# Reading the interface between a minibinder and a GerMN domain

The surface this binder covered, on a GerMN domain-containing protein from Streptomyces, was largely loop, with hydrophobic side chains bordered by small polar residues and arginines. The 74-residue minibinder met it mainly with its second and fourth helices.

Target sequence: MRRPTALALLLAAALTACGIDDTGPDPAGPAASGMPRAHDRSAPAVHVYFYSATGLERVSRLYRGPDARQRAIDELVRGPDAAERARGLISFVPATGAGPTLTVDAHGTADLYLPPTWTPGRTALRQLVCTAADGSRTTKVRLHPPADGPPTTERCTR

Starting binder: MSKLEKKILKSVEVYLKANNAQKLVKNLVSLYIASGESEEAFLKIVESIMSEYDSPFLKMVFKELKEEIKELNQ

Every structure and outcome here was computed, and none comes from a binding measurement. Each step mutated the parent sequence, meaning the best design up to that point. Mutations always refer to the binder.

## Step 1: Glu64→Gln

Glu64, in helix 4, lay against the target's Phe92 and Thr123 and hydrogen-bonded to the latter. The Gln variant was predicted to be a far worse binder than the parent sequence. It could not be placed reliably on the target. Gln is nearly the same shape, suggesting that the carboxylate's charge or hydrogen bonding mattered.

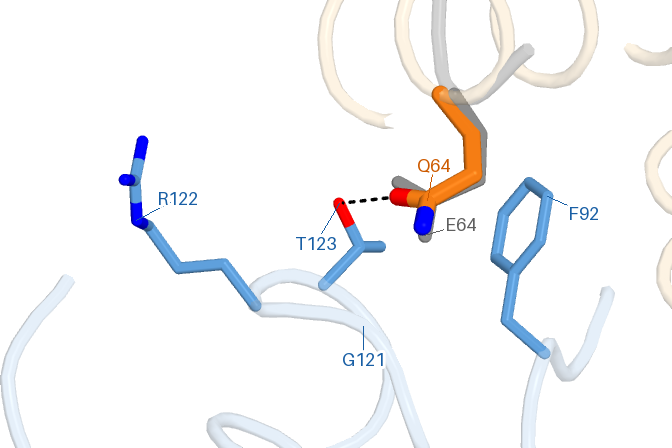
Glu64→Gln beside the target's Phe92, Arg122 and Thr123, with the old side chain gray, the new one orange and target residues blue. In every panel, a dashed line is a polar contact in that particular model; the description keeps to bonds found in a majority of the models.

## Step 2: Val61→Ile and Glu67→Leu

In helix 4, Val61 grazed the target's Phe92, and Glu67 formed a salt bridge with its Arg122. The predicted affinity of the double mutant trailed the parent's. Ile61 packed against Phe92, while Leu67 made no lasting contact. Either crowding at 61 or the lost bridge could have been responsible.

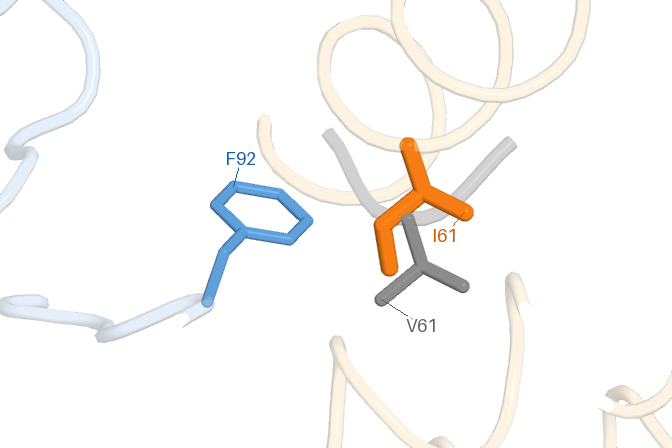
Val61→Ile beside the target's Phe92.

## Step 3: Met60→Thr and Val61→Met

Met60, in helix 4, rested on the target's Ser52 and Ile90, and Val61 skimmed Phe92. With both mutations, the modelled binder held the target far less firmly. No dependable pose emerged. Thr may have been too short, or the new Met too bulky.

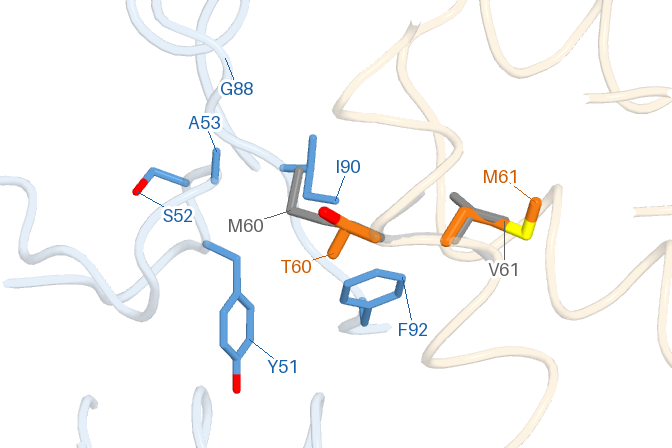
Met60→Thr and Val61→Met overlaid on the parent's pose, near the target's Ser52, Ile90 and Phe92.

## Step 4: Gln22→His

Gln22, in helix 2, packed against the target's Phe92, Val93 and Pro94. The His variant was a better predicted binder and became the parent sequence. His22 kept those partners, its flat ring perhaps fitting them better than a flexible amide. Elsewhere, the binder's Lys26 gained a hydrogen bond to the target's Thr119 backbone, and Ala21 lost contact with the target's Ile90.

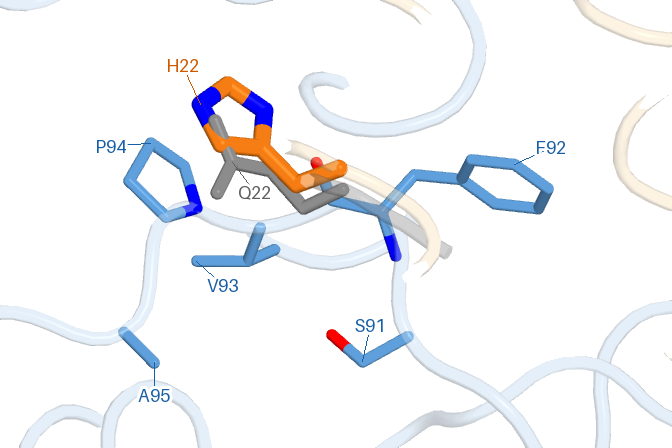
Gln22→His beside the target's Phe92, Val93 and Pro94.

## Step 5: Asn19→Asp

Asn19, in a binder loop, leaned on the target's Arg85. The computed affinity conferred by Asp fell below the parent's. Asp19 kept the packing and added a salt bridge to Arg85, so the contacts do not explain the decline.

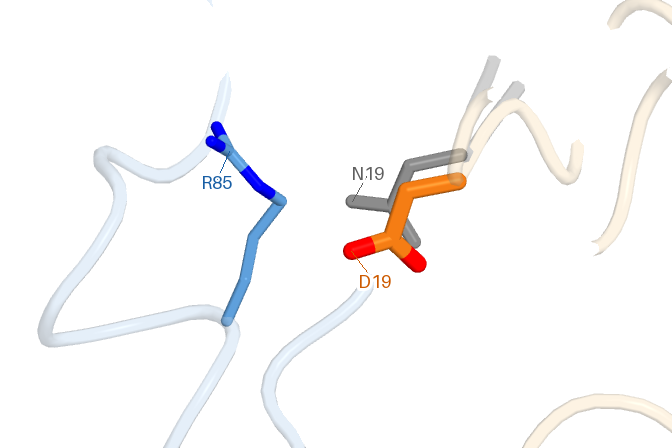
Asn19→Asp beside the target's Arg85.

## Step 6: Glu68→Leu

Glu68, in helix 4, only brushed the target's Gly121. With Leu there, the binder was predicted to hold the target much less firmly. Its placement became uncertain. So light a contact hardly explains this, though the negative charge may have complemented the target's nearby Arg122.

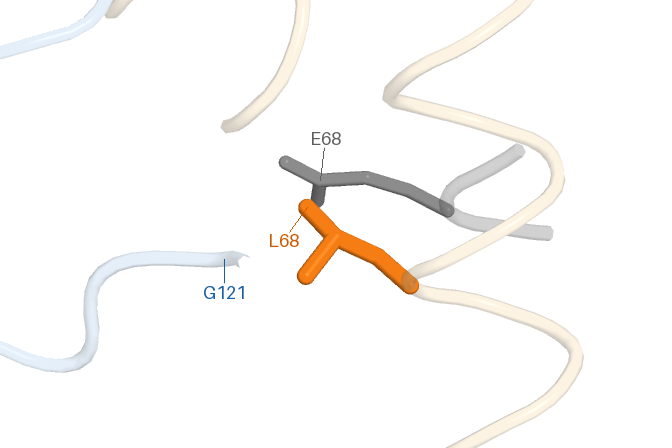
Glu68→Leu beside the target's Gly121.

## Step 7: Glu68→Ser

The same glutamate, at the edge of the target's Gly121, became a small polar residue. This variant was a far worse binder than the parent in the prediction. Ser68 had no stable contact, and Lys26 lost its bond to the target's Thr119. Polarity alone apparently could not replace Glu.

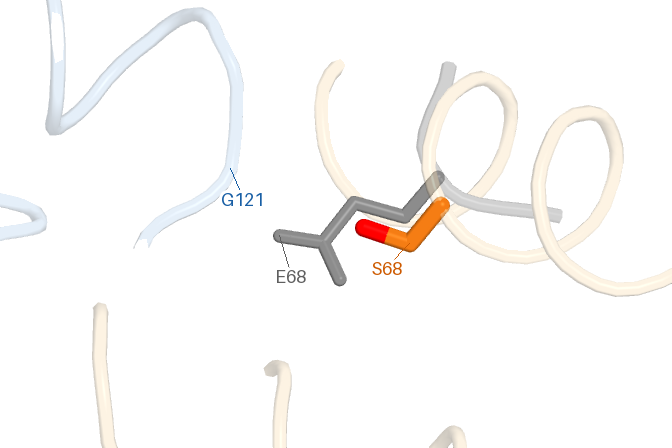
Glu68→Ser beside the target's Gly121.

## Step 8: Ala21→Tyr and Glu64→Leu

Ala21, in helix 2, touched the target's Phe92, as did Glu64, which also bonded to Thr123. The pair's predicted affinity lagged far behind the parent's. No convincing complex formed. Tyr added considerable bulk and Leu removed a hydrogen-bonding group, and either might have sufficed.

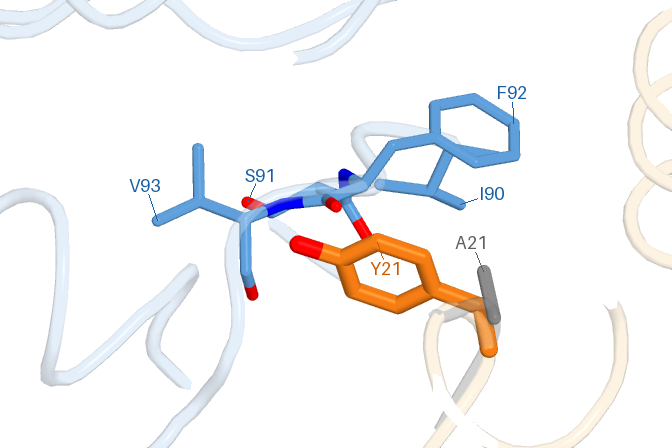
Ala21→Tyr overlaid on the parent's pose, near the target's Ile90, Ser91 and Phe92.

## Step 9: Glu67→Leu

In the current parent, Glu67 no longer bridged to the target's Arg122 and merely grazed Thr123. With Leu, the modelled binder held the target more firmly, and the mutation was carried forward. Leu67 also just grazed Thr123, leaving the gain unexplained by contacts. Unlike in step 2, there was no bridge to lose and no accompanying Ile61, and either difference could matter.

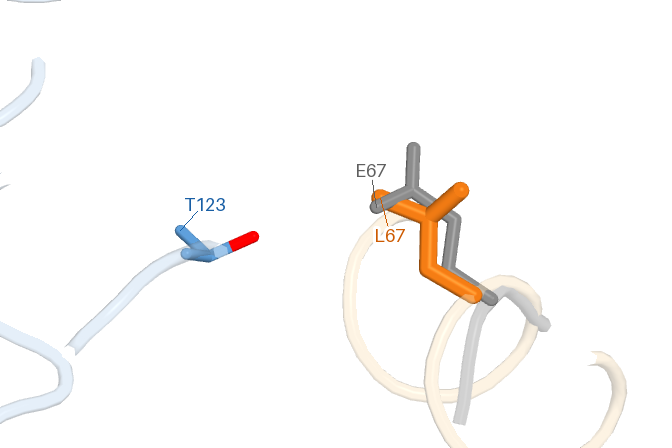
Glu67→Leu beside the target's Thr123.

## Step 10: Lys23→Asp and Pro56→Ile

Lys23, in helix 2, lightly touched the target's Thr96, while Pro56, in helix 4, had no regular partner. The double mutant was predicted to be a better binder and became the parent sequence. Asp23 made no persistent contact, but Ile56 packed on the target's Ala53. That hydrophobic contact is a plausible cause, although neither mutation was tested alone.

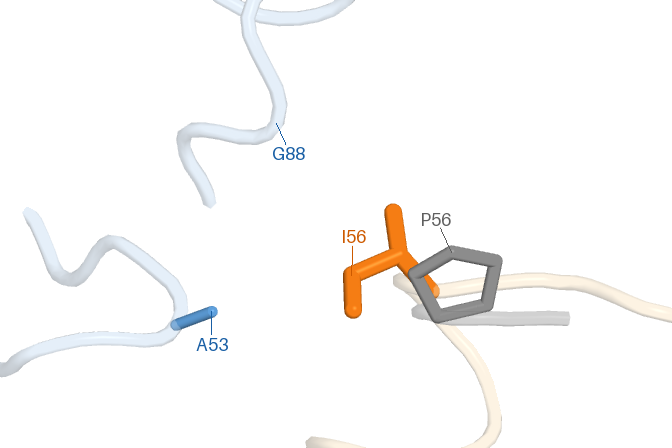
Pro56→Ile beside the target's Ala53 and Gly88.

## Step 11: Lys26→Gln

Lys26, in helix 2, donated a hydrogen bond to the target's Thr119 backbone. The affinity computed for Gln trailed the parent's. Gln26 found no steady partner, probably because it lacked the reach and charge of lysine.

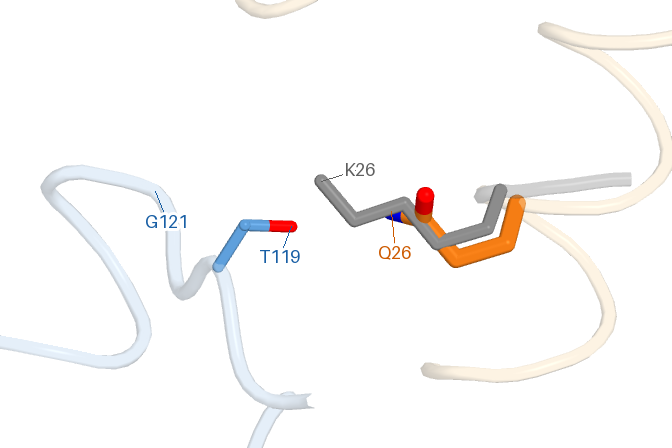
Lys26→Gln beside the target's Thr119 and Gly121.

## Step 12: His22→Arg and Ile56→Leu

His22 by now hydrogen-bonded to the target's Phe92 backbone as well as packing on Phe92, Val93 and Pro94. Ile56 touched the target's Ala53. With both mutations, the binder's predicted hold was far weaker. Arg22 lost the hydrogen bond and Val93, whereas Leu56 still reached Ala53. The Lys26 bond and a contact between Met60 and the target's Ala53 also disappeared. Arg22 looked the likelier cause, but was not isolated.

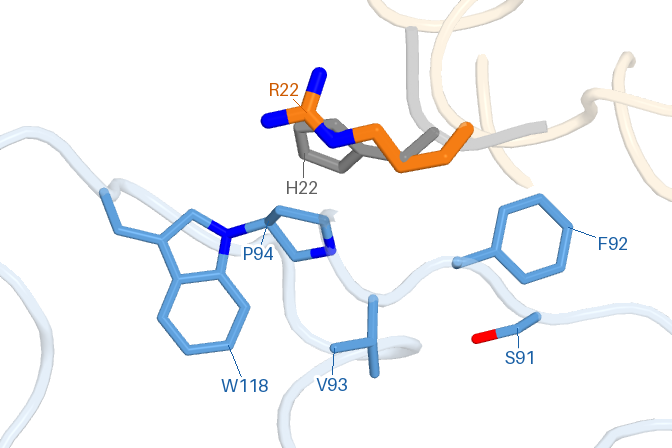
His22→Arg beside the target's Phe92, Val93 and Pro94.

## Step 13: Ala21→His

Ala21 set its methyl group against the target's Phe92. The His variant was expected to be a far worse binder than the parent. It had no trustworthy pose. As with Tyr in step 8, a ring probably did not fit here.

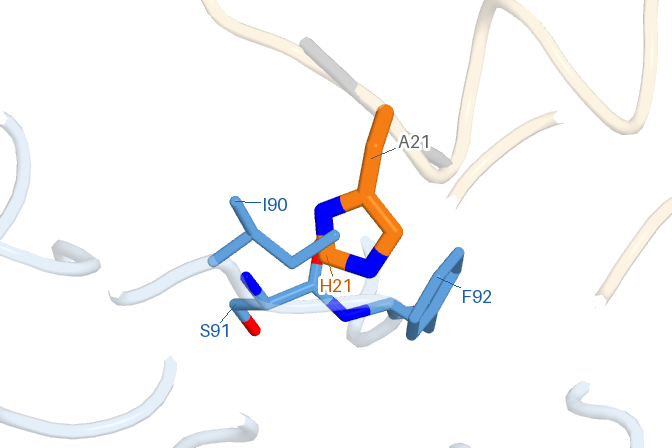
Ala21→His overlaid on the parent's pose, near the target's Ile90, Ser91 and Phe92.

## Step 14: Glu71→Arg

Glu71, in helix 4, packed on the target's Arg122 and formed a salt bridge with it. The predicted affinity with Arg was lower than the parent's. Arg71 bonded to the target's Thr119 backbone instead, while Lys26 lost its bond there and Met60 left the target's Ala53. Replacing an attractive charge pair with like charges was the likely cost.

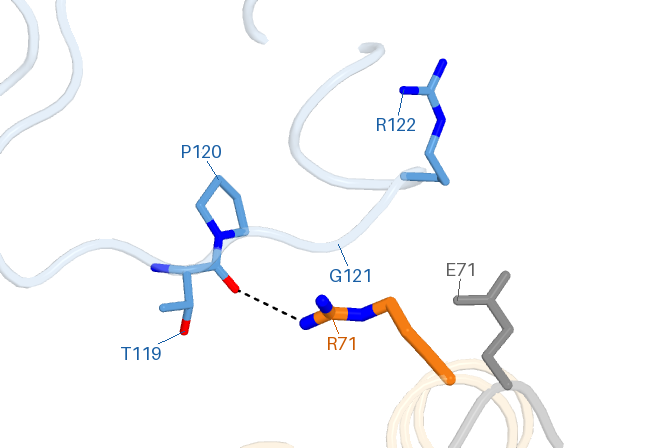
Glu71→Arg beside the target's Thr119 and Arg122.

## Step 15: Lys26→Ile

Lys26 still reached the backbone of the target's Thr119. With Ile, the binder held the target less firmly in the model. Ile26 made no consistent contact and cannot donate a side-chain hydrogen bond. Together with step 11, this pointed to a need for a long donor.

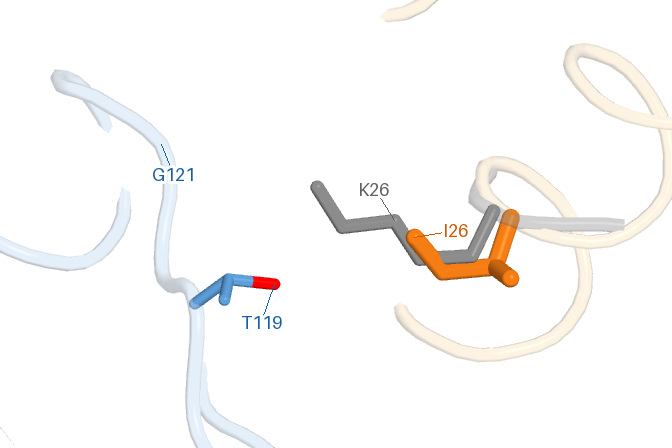
Lys26→Ile beside the target's Thr119 and Gly121.

## Step 16: His22→Lys

His22 lay along the target's Phe92, Val93 and Pro94, bonded to the Phe92 backbone. The Lys variant was a much worse predicted binder than the parent. It settled into no reliable pose. Like Arg, Lys is long, flexible and positive, and presumably could not mimic the compact ring.

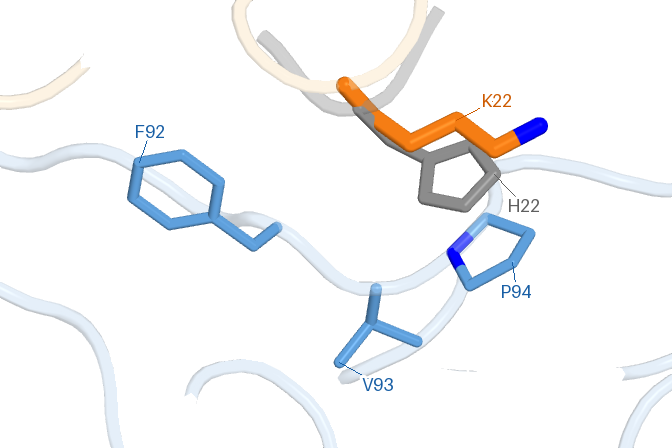
His22→Lys beside the target's Phe92, Val93 and Pro94.

## Step 17: Glu68→Leu

This mutation returned in the newer parent, where Glu68 still skimmed the target's Gly121. Its computed affinity trailed the parent's, though less severely than in step 6. Leu68 kept the faint contact, but the Lys26 bond to the target's Thr119 vanished, as with Ser. Glu68 may have supported that bond indirectly.

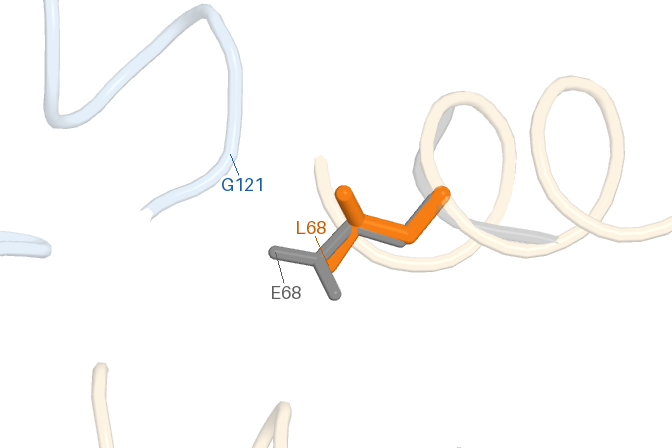
Glu68→Leu beside the target's Gly121, with the parent overlaid on the new pose.

## Step 18: Val25→Leu

Val25, in helix 2, packed against the target's Phe92. With Leu, the binder was predicted to hold the target less firmly. Leu25 reached both Phe92 and Thr123, and the binder's Val61, Glu64 and Glu68 gained packing on the target's Phe92, Tyr51 and Gly121, respectively. However, Asn19 left the target's Arg85 and Lys26 lost its hydrogen bond. The larger side chain may have shifted the binder, costing more than it added.

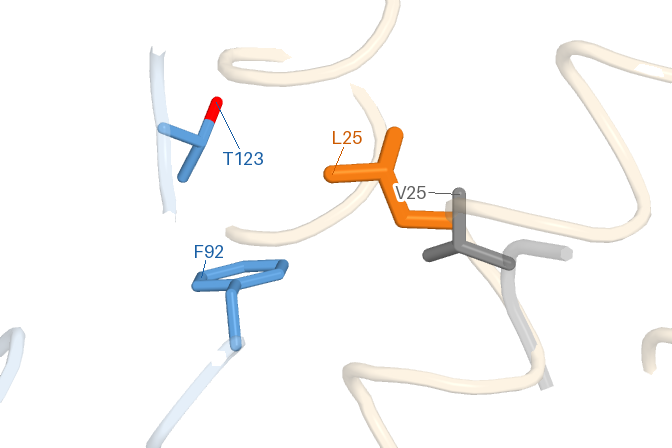
Val25→Leu beside the target's Phe92 and Thr123.

## What the predictions favored

The best design came from step 10 and carried Gln22→His, Lys23→Asp, Pro56→Ile and Glu67→Leu. It was predicted to bind far better than the starting design, with a confidently modelled interface.

Final binder: MSKLEKKILKSVEVYLKANNAHDLVKNLVSLYIASGESEEAFLKIVESIMSEYDSIFLKMVFKELKLEIKELNQ

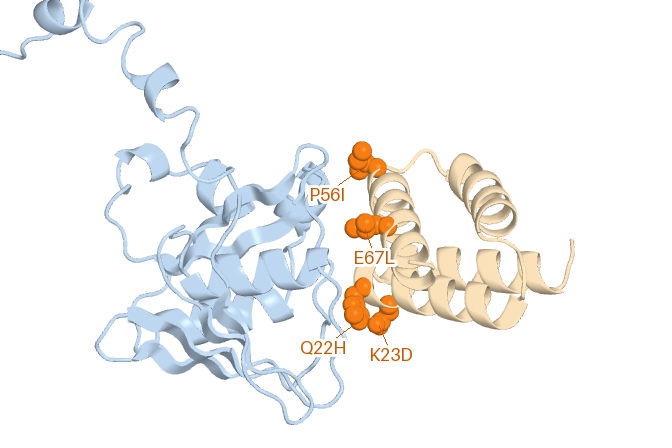
The final complex, with the target pale blue, the binder pale orange and side chains that differ from the start as orange spheres.

The predictions favored a close fit around the target's Phe92, with a small Ala21, a modest Val25 and a His22 ring that both packed and bonded to the backbone. The binder's hydrophobic Ile56, Phe57 and Met60 covered the patch formed by the target's Tyr51, Ser52, Ala53 and Ile90, although their separate contributions were not established.

Around this core, they favored Glu64 facing the target's Thr123, Glu71 facing Arg122, Lys26 reaching the Thr119 backbone and a neutral Asn19 against Arg85. Glu was preferred at binder position 68 despite its faint contact, while Leu suited 67 in a parent with no salt bridge there.

The changes to avoid were added bulk at 21 or 25, long positive side chains at 22, a shorter neutral residue at 26, and loss of the acids at 64, 68 or 71. Neither a new salt bridge nor extra packing guaranteed a better predicted binder.